# A helical minibinder on a RimJ/RimL family N-acetyltransferase

The binder covered one face of a helix on the target, a RimJ/RimL family protein N-acetyltransferase from Actinomycetota. On that face, small alanines and aromatic side chains lay among charged residues, with neighbouring loops extending the surface. The 64-residue binder presented two helices to it, followed by a C-terminal loop. All structures and binding effects described here were computed, and none were measured.

Target sequence: MSEALHAEPSPELAGSAGDRSRLRAWRDSDRAPFAAMNANPEVMRFFPSLRSRAESDAFVDHIVAQHRADGWGLWAVEVEGRFAGYVGLARATFAAPFTPAVEIGWRLDAWAWGRGAASAAARRVLDAAPGFGIDEVLSFTAALNLPSIAVMERIGMVRDPAGDFEHPNVADGHPLRPHVLYRWRPREGRV

Starting binder: MEGLTRDEKTDAIARIASEAIREAADLLRDPSTSPEERREARRTFDRASQIIQAIMPGDPPEEL

Backbone model:
């Protein structure tokens, strides 16, 4: 039987049965479907390469370690009771003028697309960020990844054109190397 | 890492980084960890995290 690998999110962050997606703690049973996503060319089309089972498992270990150390991270997503990927917060530590920073990110399996699942969960994540002591959240993606950019805008993030960058973890000359940057801060009162 | 393919070398690095980050996280959440041990554990966590993130994609695809 697979048990939660870290503390469950609050009820507000997790969502309810009627929501388009629910967030939960990761389980060892998630490793196989997550590895399948990371080996799927359709899911990974805006990433430079597919990932092995070992690389995927290392990423799950990193996610669990982040949750255990700091109490937040990337959460497992369920859509219609089925593991569908992740939505949540991560540390961006690569070399860039805006790092170190906290980023929001998501990756859903193809069967879960087109339902607003990532947007719904991401809104709950942003709402929870101040409770973790996070007062600014970034998001960035390949400039070609228009679907993810649409999610960033839909959840209320704002493009920072001065933050356009070439991602150091993408090979020089690769079409996915140019990235765009979006920012979000909790509302401060006046509109 | 003589005699290993690129994929086998990457897998070995991933396993080593996973072990390090799990050990560092245990120290970080343990309230009895000394201030010096905690600083070292944070450095180890950050290094392992950077390695793991470099071998995994950054942002996910569209969900609509």
């Amino acid at each position: 039987m697979s048990e939660a690998l870290h503390a469950e999110p609050s009820p507000e962050l997790a969502g309810s049965a009627g929501d388009r997606s629910r967030l939960r703690a990761w389980r060892d049973s998630d490793r196989a479907p997550f590895a399948a996503m990371n080996a799927n060319p359709e899911v990974m089309r805006f990433f430079p390469s597919l990932r092995s089972r070992a690389e995927s498992d290392a990423f799950v270990d990193h996610i669990v370690a982040q949750h255990r150390a700091d109490g937040w991270g990337l959460w497992a997503v369920e859509v219609e009771g089925r593991f569908a990927g992740y939505v949540g917060l991560a540390r961006a530590t690569f070399a860039a003028p805006f790092t170190p920073a906290v980023e929001i990110g998501w990756r859903l399996d193809a069967w879960a697309w087109g339902r607003g699942a990532a947007s719904a969960a991401a809104r709950r994540v942003l709402d929870a960020a101040p409770g973790f002591g996070i007062d600014e959240v970034l998001s960035f993606t390949a400039a070609l990844n228009l679907p993810s950019i649409a999610v960033m805008e839909r959840i209320g993030m704002v493009r920072d054109p001065a933050g356009d960058f070439e991602h150091p973890n993408v090979a020089d000359g690769h079409p996915l190397r140019p990235h765009v940057l979006y920012r979000w801060r909790p509302r401060e009162g006046r509109v | 890492m003589e005699g290993l393919t690129r994929d086998e070398k990457t897998d070995a690095i991933a396993r080593i980084a996973s072990e390090a980050i799990r050990e560092a996280a245990d120290l970080l959440r343990d309230p009895s960890t000394s201030p010096e041990e905690r600083r070292e554990a944070r450095r180890t966590f950050d290094r392992a995290s950077q390695i793991i993130q470099a071998i995994m994609p950054g942002d996910p695809p569209e969900e609509l």

In the starting model, binder helix 1 ran along the target from A54 to A69, and helix 2 lay beside it, over target F59, H62 and Q66. Each round mutated the parent, meaning the best design so far, and was compared with it.

## Helix 2 and the C-terminal loop

Round 1 combined F45→L + E63→K, which were expected to reduce affinity. In the parent, F45 on helix 2 rested against target A65 and Q66, and E63 in the loop formed a salt bridge with target R154. The variant could not be placed reliably. Either the smaller side chain or the charge reversal could have been responsible, and neither was kept.

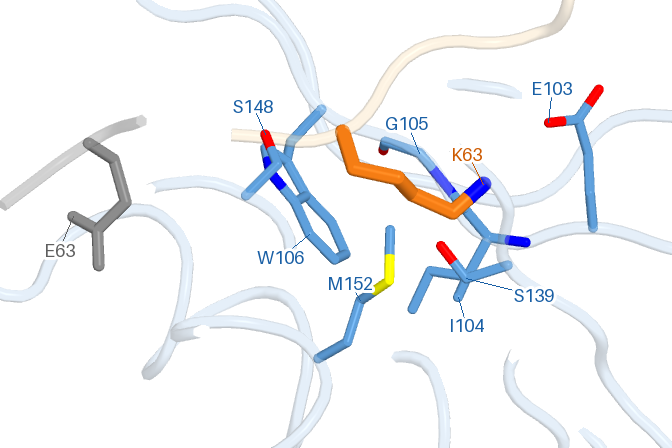
E63→K near target W106, S148 and M152, with the variant laid onto the parent's pose, the old side chain in gray, the new one in orange and target residues in blue. These views use one predicted model apiece and draw its polar contacts as dashes; the text follows the consensus of the predictions, so the two can differ.

In round 2, Q50→I on helix 2 left predicted affinity about the same. The glutamine had only grazed target T93, and the isoleucine found no lasting partner. Binder L28 lost target A69 and binder P57 lost target R51, at little apparent cost. This mutation, like every neutral one, was not carried forward.

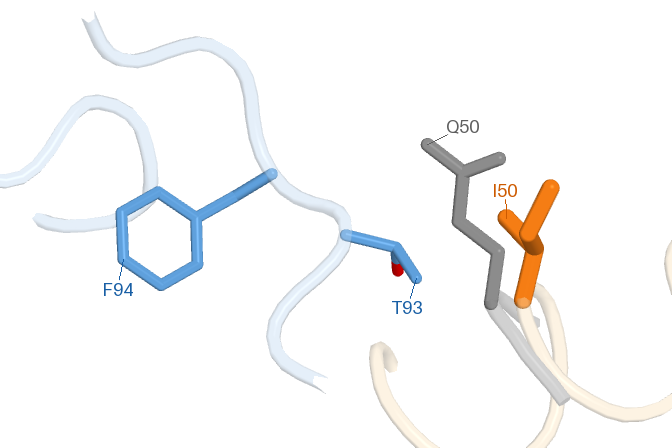
Q50→I beside target T93 and F94.

Round 3 placed E62→F in the loop, with no appreciable change expected in affinity. Faint contact with target W113 and S148 gave way to packing against W106, R107, L108 and A118. Meanwhile, binder I52 lost target F59, and binder I55 and P57 lost their contacts with target R51, so gains and losses may have cancelled.

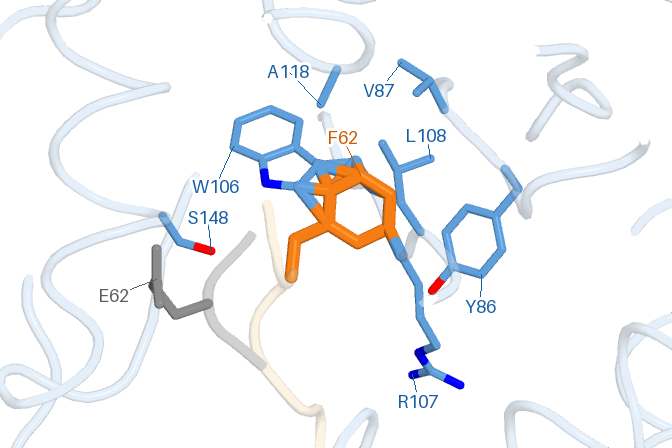
E62→F among target W106, R107, L108 and A118, with the parent laid onto the new pose.

Q53→D, in round 4, was expected to reduce affinity and was dropped. Q53 on helix 2 had leaned on target H62, whereas the variant had no dependable binding geometry. Aspartate is shorter and negatively charged, and the charge may have been unwelcome near target E103.

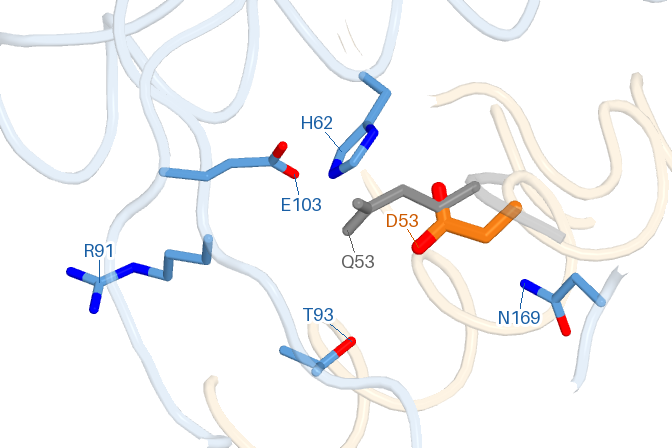
Q53→D with target H62, R91, T93 and E103.

## Helix 1 and the C-terminal loop

Round 5 tested R29→K at the end of helix 1, and expected affinity hardly moved. The pose shifted and binder P57 lost target R51, but lysine lay against target R68 just as arginine had. The swap still left one positive charge beside another.

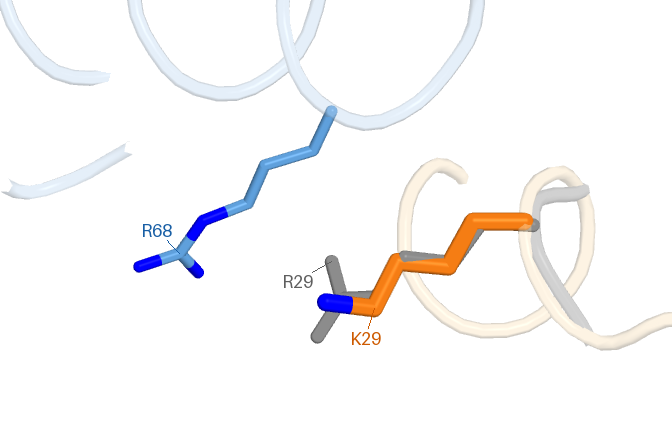
R29→K next to target R68.

The loop mutation D59→W in round 6 was also predicted to be neutral for affinity. Aspartate had brushed target residues including F47 and R107, while tryptophan only skimmed N169, so the large ring gained no real packing. Binder M56 came away from target E55, and binder P57 from target R51.

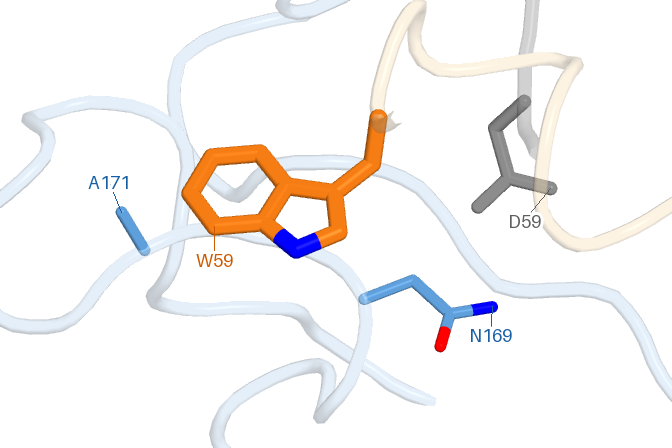
D59→W near target N169 and A171, with the parent laid onto the new pose.

Round 7 introduced S18→D on helix 1, a change expected to reduce affinity. Serine had sat against target D61 and hydrogen-bonded to it. With aspartate, no convincing pose emerged, plausibly because a hydrogen-bond donor had become a carboxylate facing another carboxylate. The parent was retained.

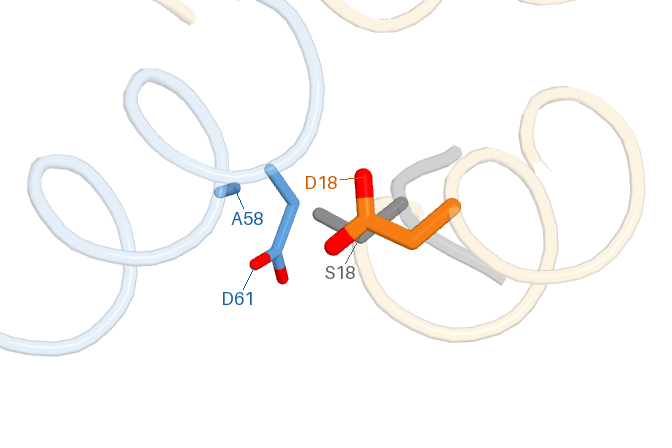
S18→D facing target A58 and D61.

With L64→R in round 8, predicted affinity stayed level. The terminal leucine had made only glancing contact around target W113 and R154, and arginine held no stable contact, suggesting that the end of the chain contributed little.

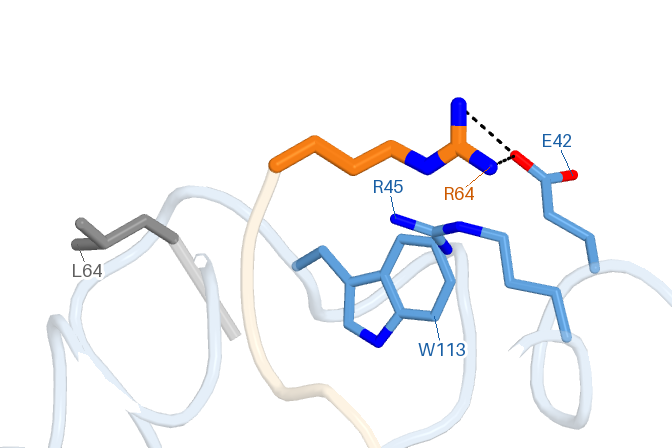
L64→R with target E42, R45 and W113, the parent laid onto the new pose.

## The target helix and its margins

Round 9 paired F45→H + M56→Y on helix 2, and the pair was expected to reduce affinity. F45 had covered target A65 and Q66, while M56 had fitted among target R51, E55 and F59. The variant gave no trustworthy pose and was set aside. Histidine is more polar than phenylalanine, and tyrosine bulkier and stiffer than methionine, but their effects could not be separated.

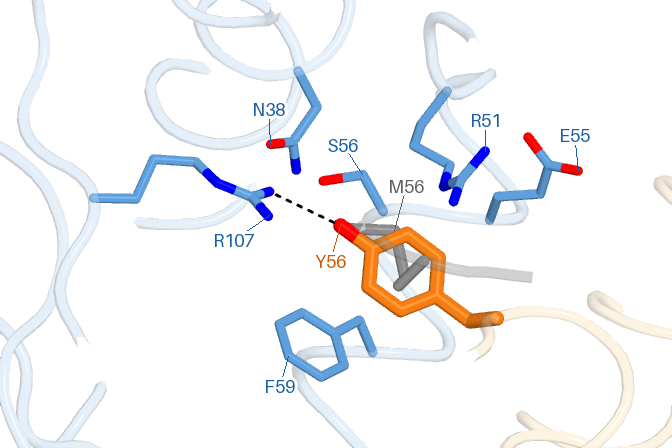
M56→Y among target R51, E55 and F59.

In round 10, R22→L on helix 1 was expected to enhance affinity greatly. Arginine had formed a salt bridge with target D61, whereas leucine packed against D61, V64 and A65. Binder D26 also gained a salt bridge with target R68 and binder F45 reached target A69, although binder I52 lost target F59. Covering the nonpolar valine and alanine was probably worth more than an ion pair competing with water. This variant became the parent.

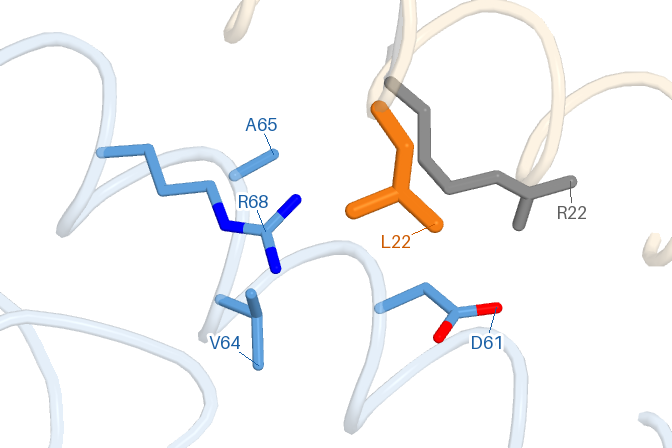
R22→L with target D61, V64, A65 and R68.

Round 11 tried P61→W in the loop, which made little difference to predicted affinity. P61 had touched target F47 in the starting design but had no persistent contact in this parent, and tryptophan made none either. Elsewhere, binder S18 gained target A58 while binder L22 lost target A65.

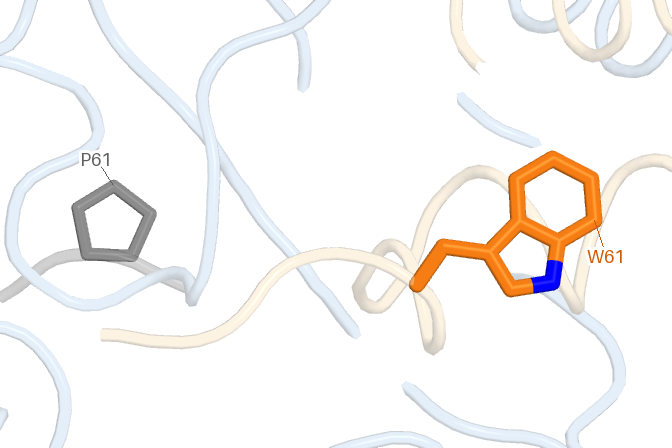
P61→W, with the parent laid onto the new pose and no target residue close enough to draw.

Round 12 changed both ends of helix 1 with D7→Q + R29→A, together expected to enhance affinity. D7 had lacked a regular partner, but Q7 hydrogen-bonded to target E55. R29 had pressed against target R68, which A29 scarcely reached, and the pose shifted. Each mutation removed a charge near a like charge on the target, so reduced repulsion was a reasonable explanation, though neither was tested alone. Both were carried forward.

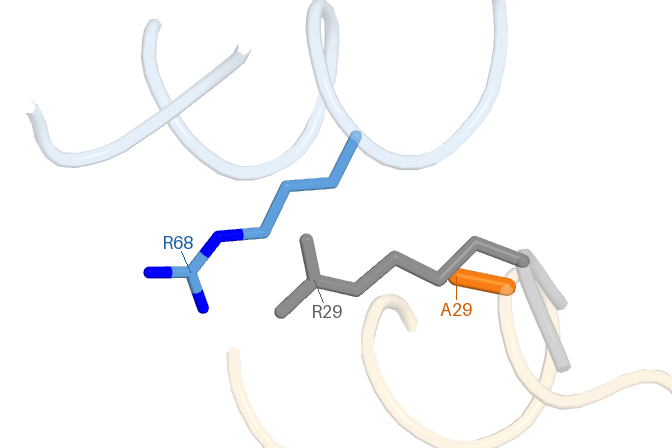
R29→A beside target R68.

Q7→H + S18→Y followed in round 13 and were expected to reduce affinity sharply. In the parent, these helix 1 positions hydrogen-bonded to target E55 and D61, respectively, but the variant could not be positioned with confidence. Tyrosine may have been too large for the space serine occupied, although histidine could have shared the blame. Both were discarded.

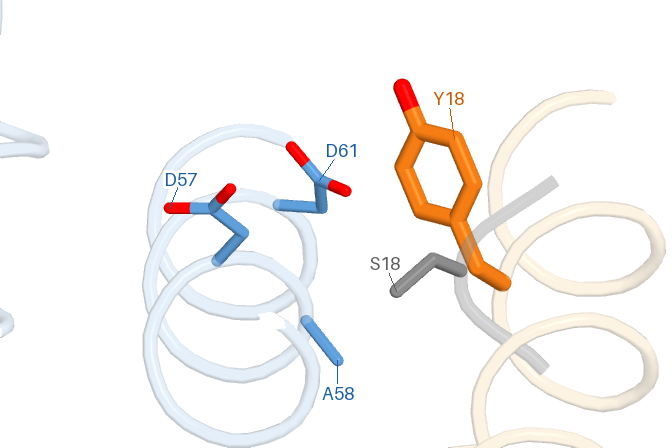
S18→Y near target D57, A58 and D61.

## The target loops and the surface around H62

Round 14 made P57→M at the end of helix 2, which was expected to enhance affinity. Proline had rested on target N169 in this parent, and methionine kept that contact while extending to F47 and H167. As the pose shifted, binder I52 regained target F59, binder Q53 hydrogen-bonded to the backbone of target R91, and binder D59 met target N169, while binder L22 lost target V64. The longer, flexible side chain probably filled the space between the target loops better, and removing proline may also have freed the backbone. The variant became the parent.

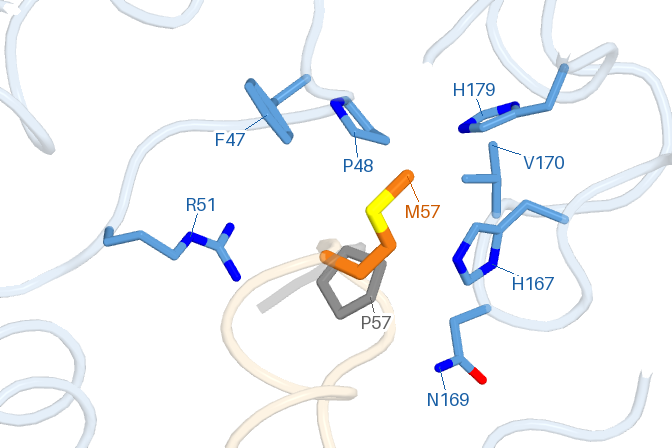
P57→M among target F47, H167 and N169.

In round 15, I21→Y on helix 1 was expected to reduce affinity by a large margin. Tyrosine preserved isoleucine's packing against target H62 and A65 and even added a hydrogen bond to H62. However, binder F45 lost target Q66 and binder M56 lost target E55. The ring may have crowded the middle of the interface, though the contacts did not fully explain so large an effect. I21 was retained.

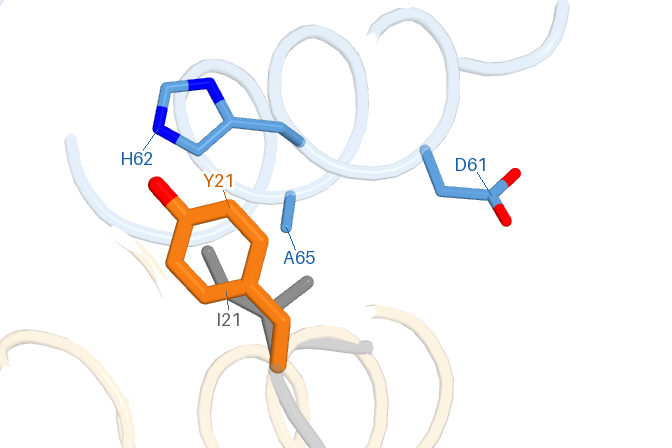
I21→Y with target D61, H62 and A65.

Round 16 combined S49→H + Q53→N on helix 2, leaving expected affinity essentially unchanged. Histidine maintained serine's hydrogen bond to target H62, lay against H62, R91 and T93, and took over the bond to the R91 backbone from binder Q53. Binder N53 bonded to target H62 instead, and binder D59 gained a hydrogen bond to target N169. The cost of removing water from these polar groups may have offset the richer network, and the parent stayed.

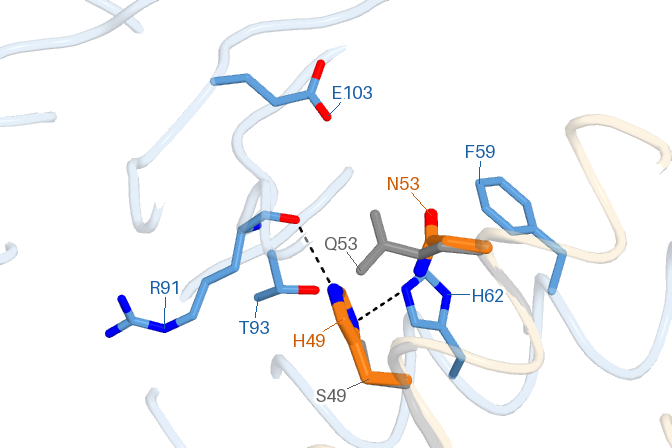
S49→H + Q53→N around target H62, R91 and T93.

A54→K on helix 2, in round 17, had no clear effect on predicted affinity. Alanine and lysine each made only marginal contact with target N169, so the added length and charge apparently went unused.

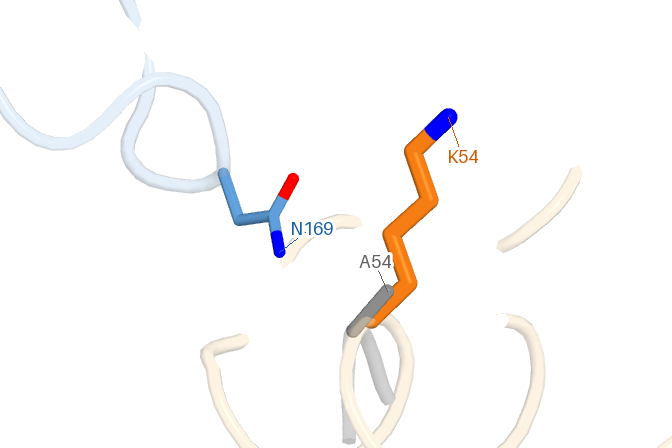
A54→K near target N169.

## The interface as a whole

The best design was the round 14 variant, carrying D7→Q + R22→L + R29→A + P57→M. Together, these mutations were expected to enhance affinity greatly over the start, and the interface was modelled with confidence.

Best binder: MEGLTRQEKTDAIARIASEAILEAADLLADPSTSPEERREARRTFDRASQIIQAIMMGDPPEEL

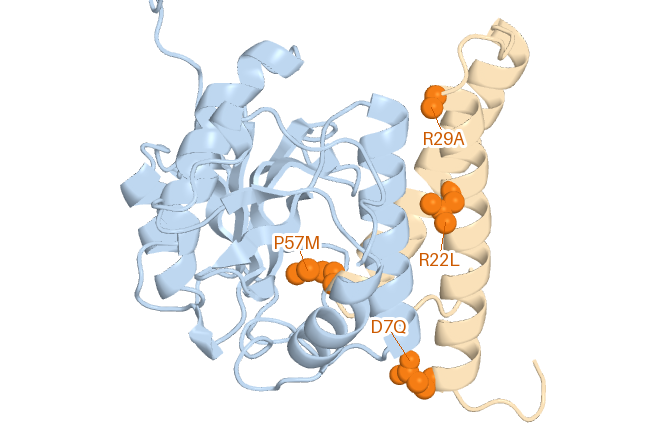
The whole complex, with the target in pale blue, the binder in pale orange and the side chains that differ from the start as orange spheres.

The predictions favored nonpolar coverage of the target helix, with binder I21, L22, A25 and F45 gathered around target A65, and binder I52 and M56 over target F59. Leucine was strongly preferred to arginine at binder position 22, and a flexible methionine at 57 suited the target loops bearing F47, H167 and N169.

Around this core, the favored design used uncharged polar side chains for hydrogen bonds: binder Q7 to target E55, a small S18 to D61, S49 to H62, and Q53 to the R91 backbone. Binder D11 bonded to target S52 and binder R42 paired with target D70, though neither was varied. Neutral residues at binder positions 7 and 29 were preferred as a pair.

The predictions argued against aspartate at binder positions 18 and 53 and tyrosine at 21. Tyrosine at 18 or 56 and replacements of F45 were also disfavored, but only within double mutants. Single changes at 50, 54 and in the C-terminal loop offered no predicted gain. Overall, the models favored a close fit from medium-sized hydrophobic side chains, without extra bulk at the centre or added like charges across the interface.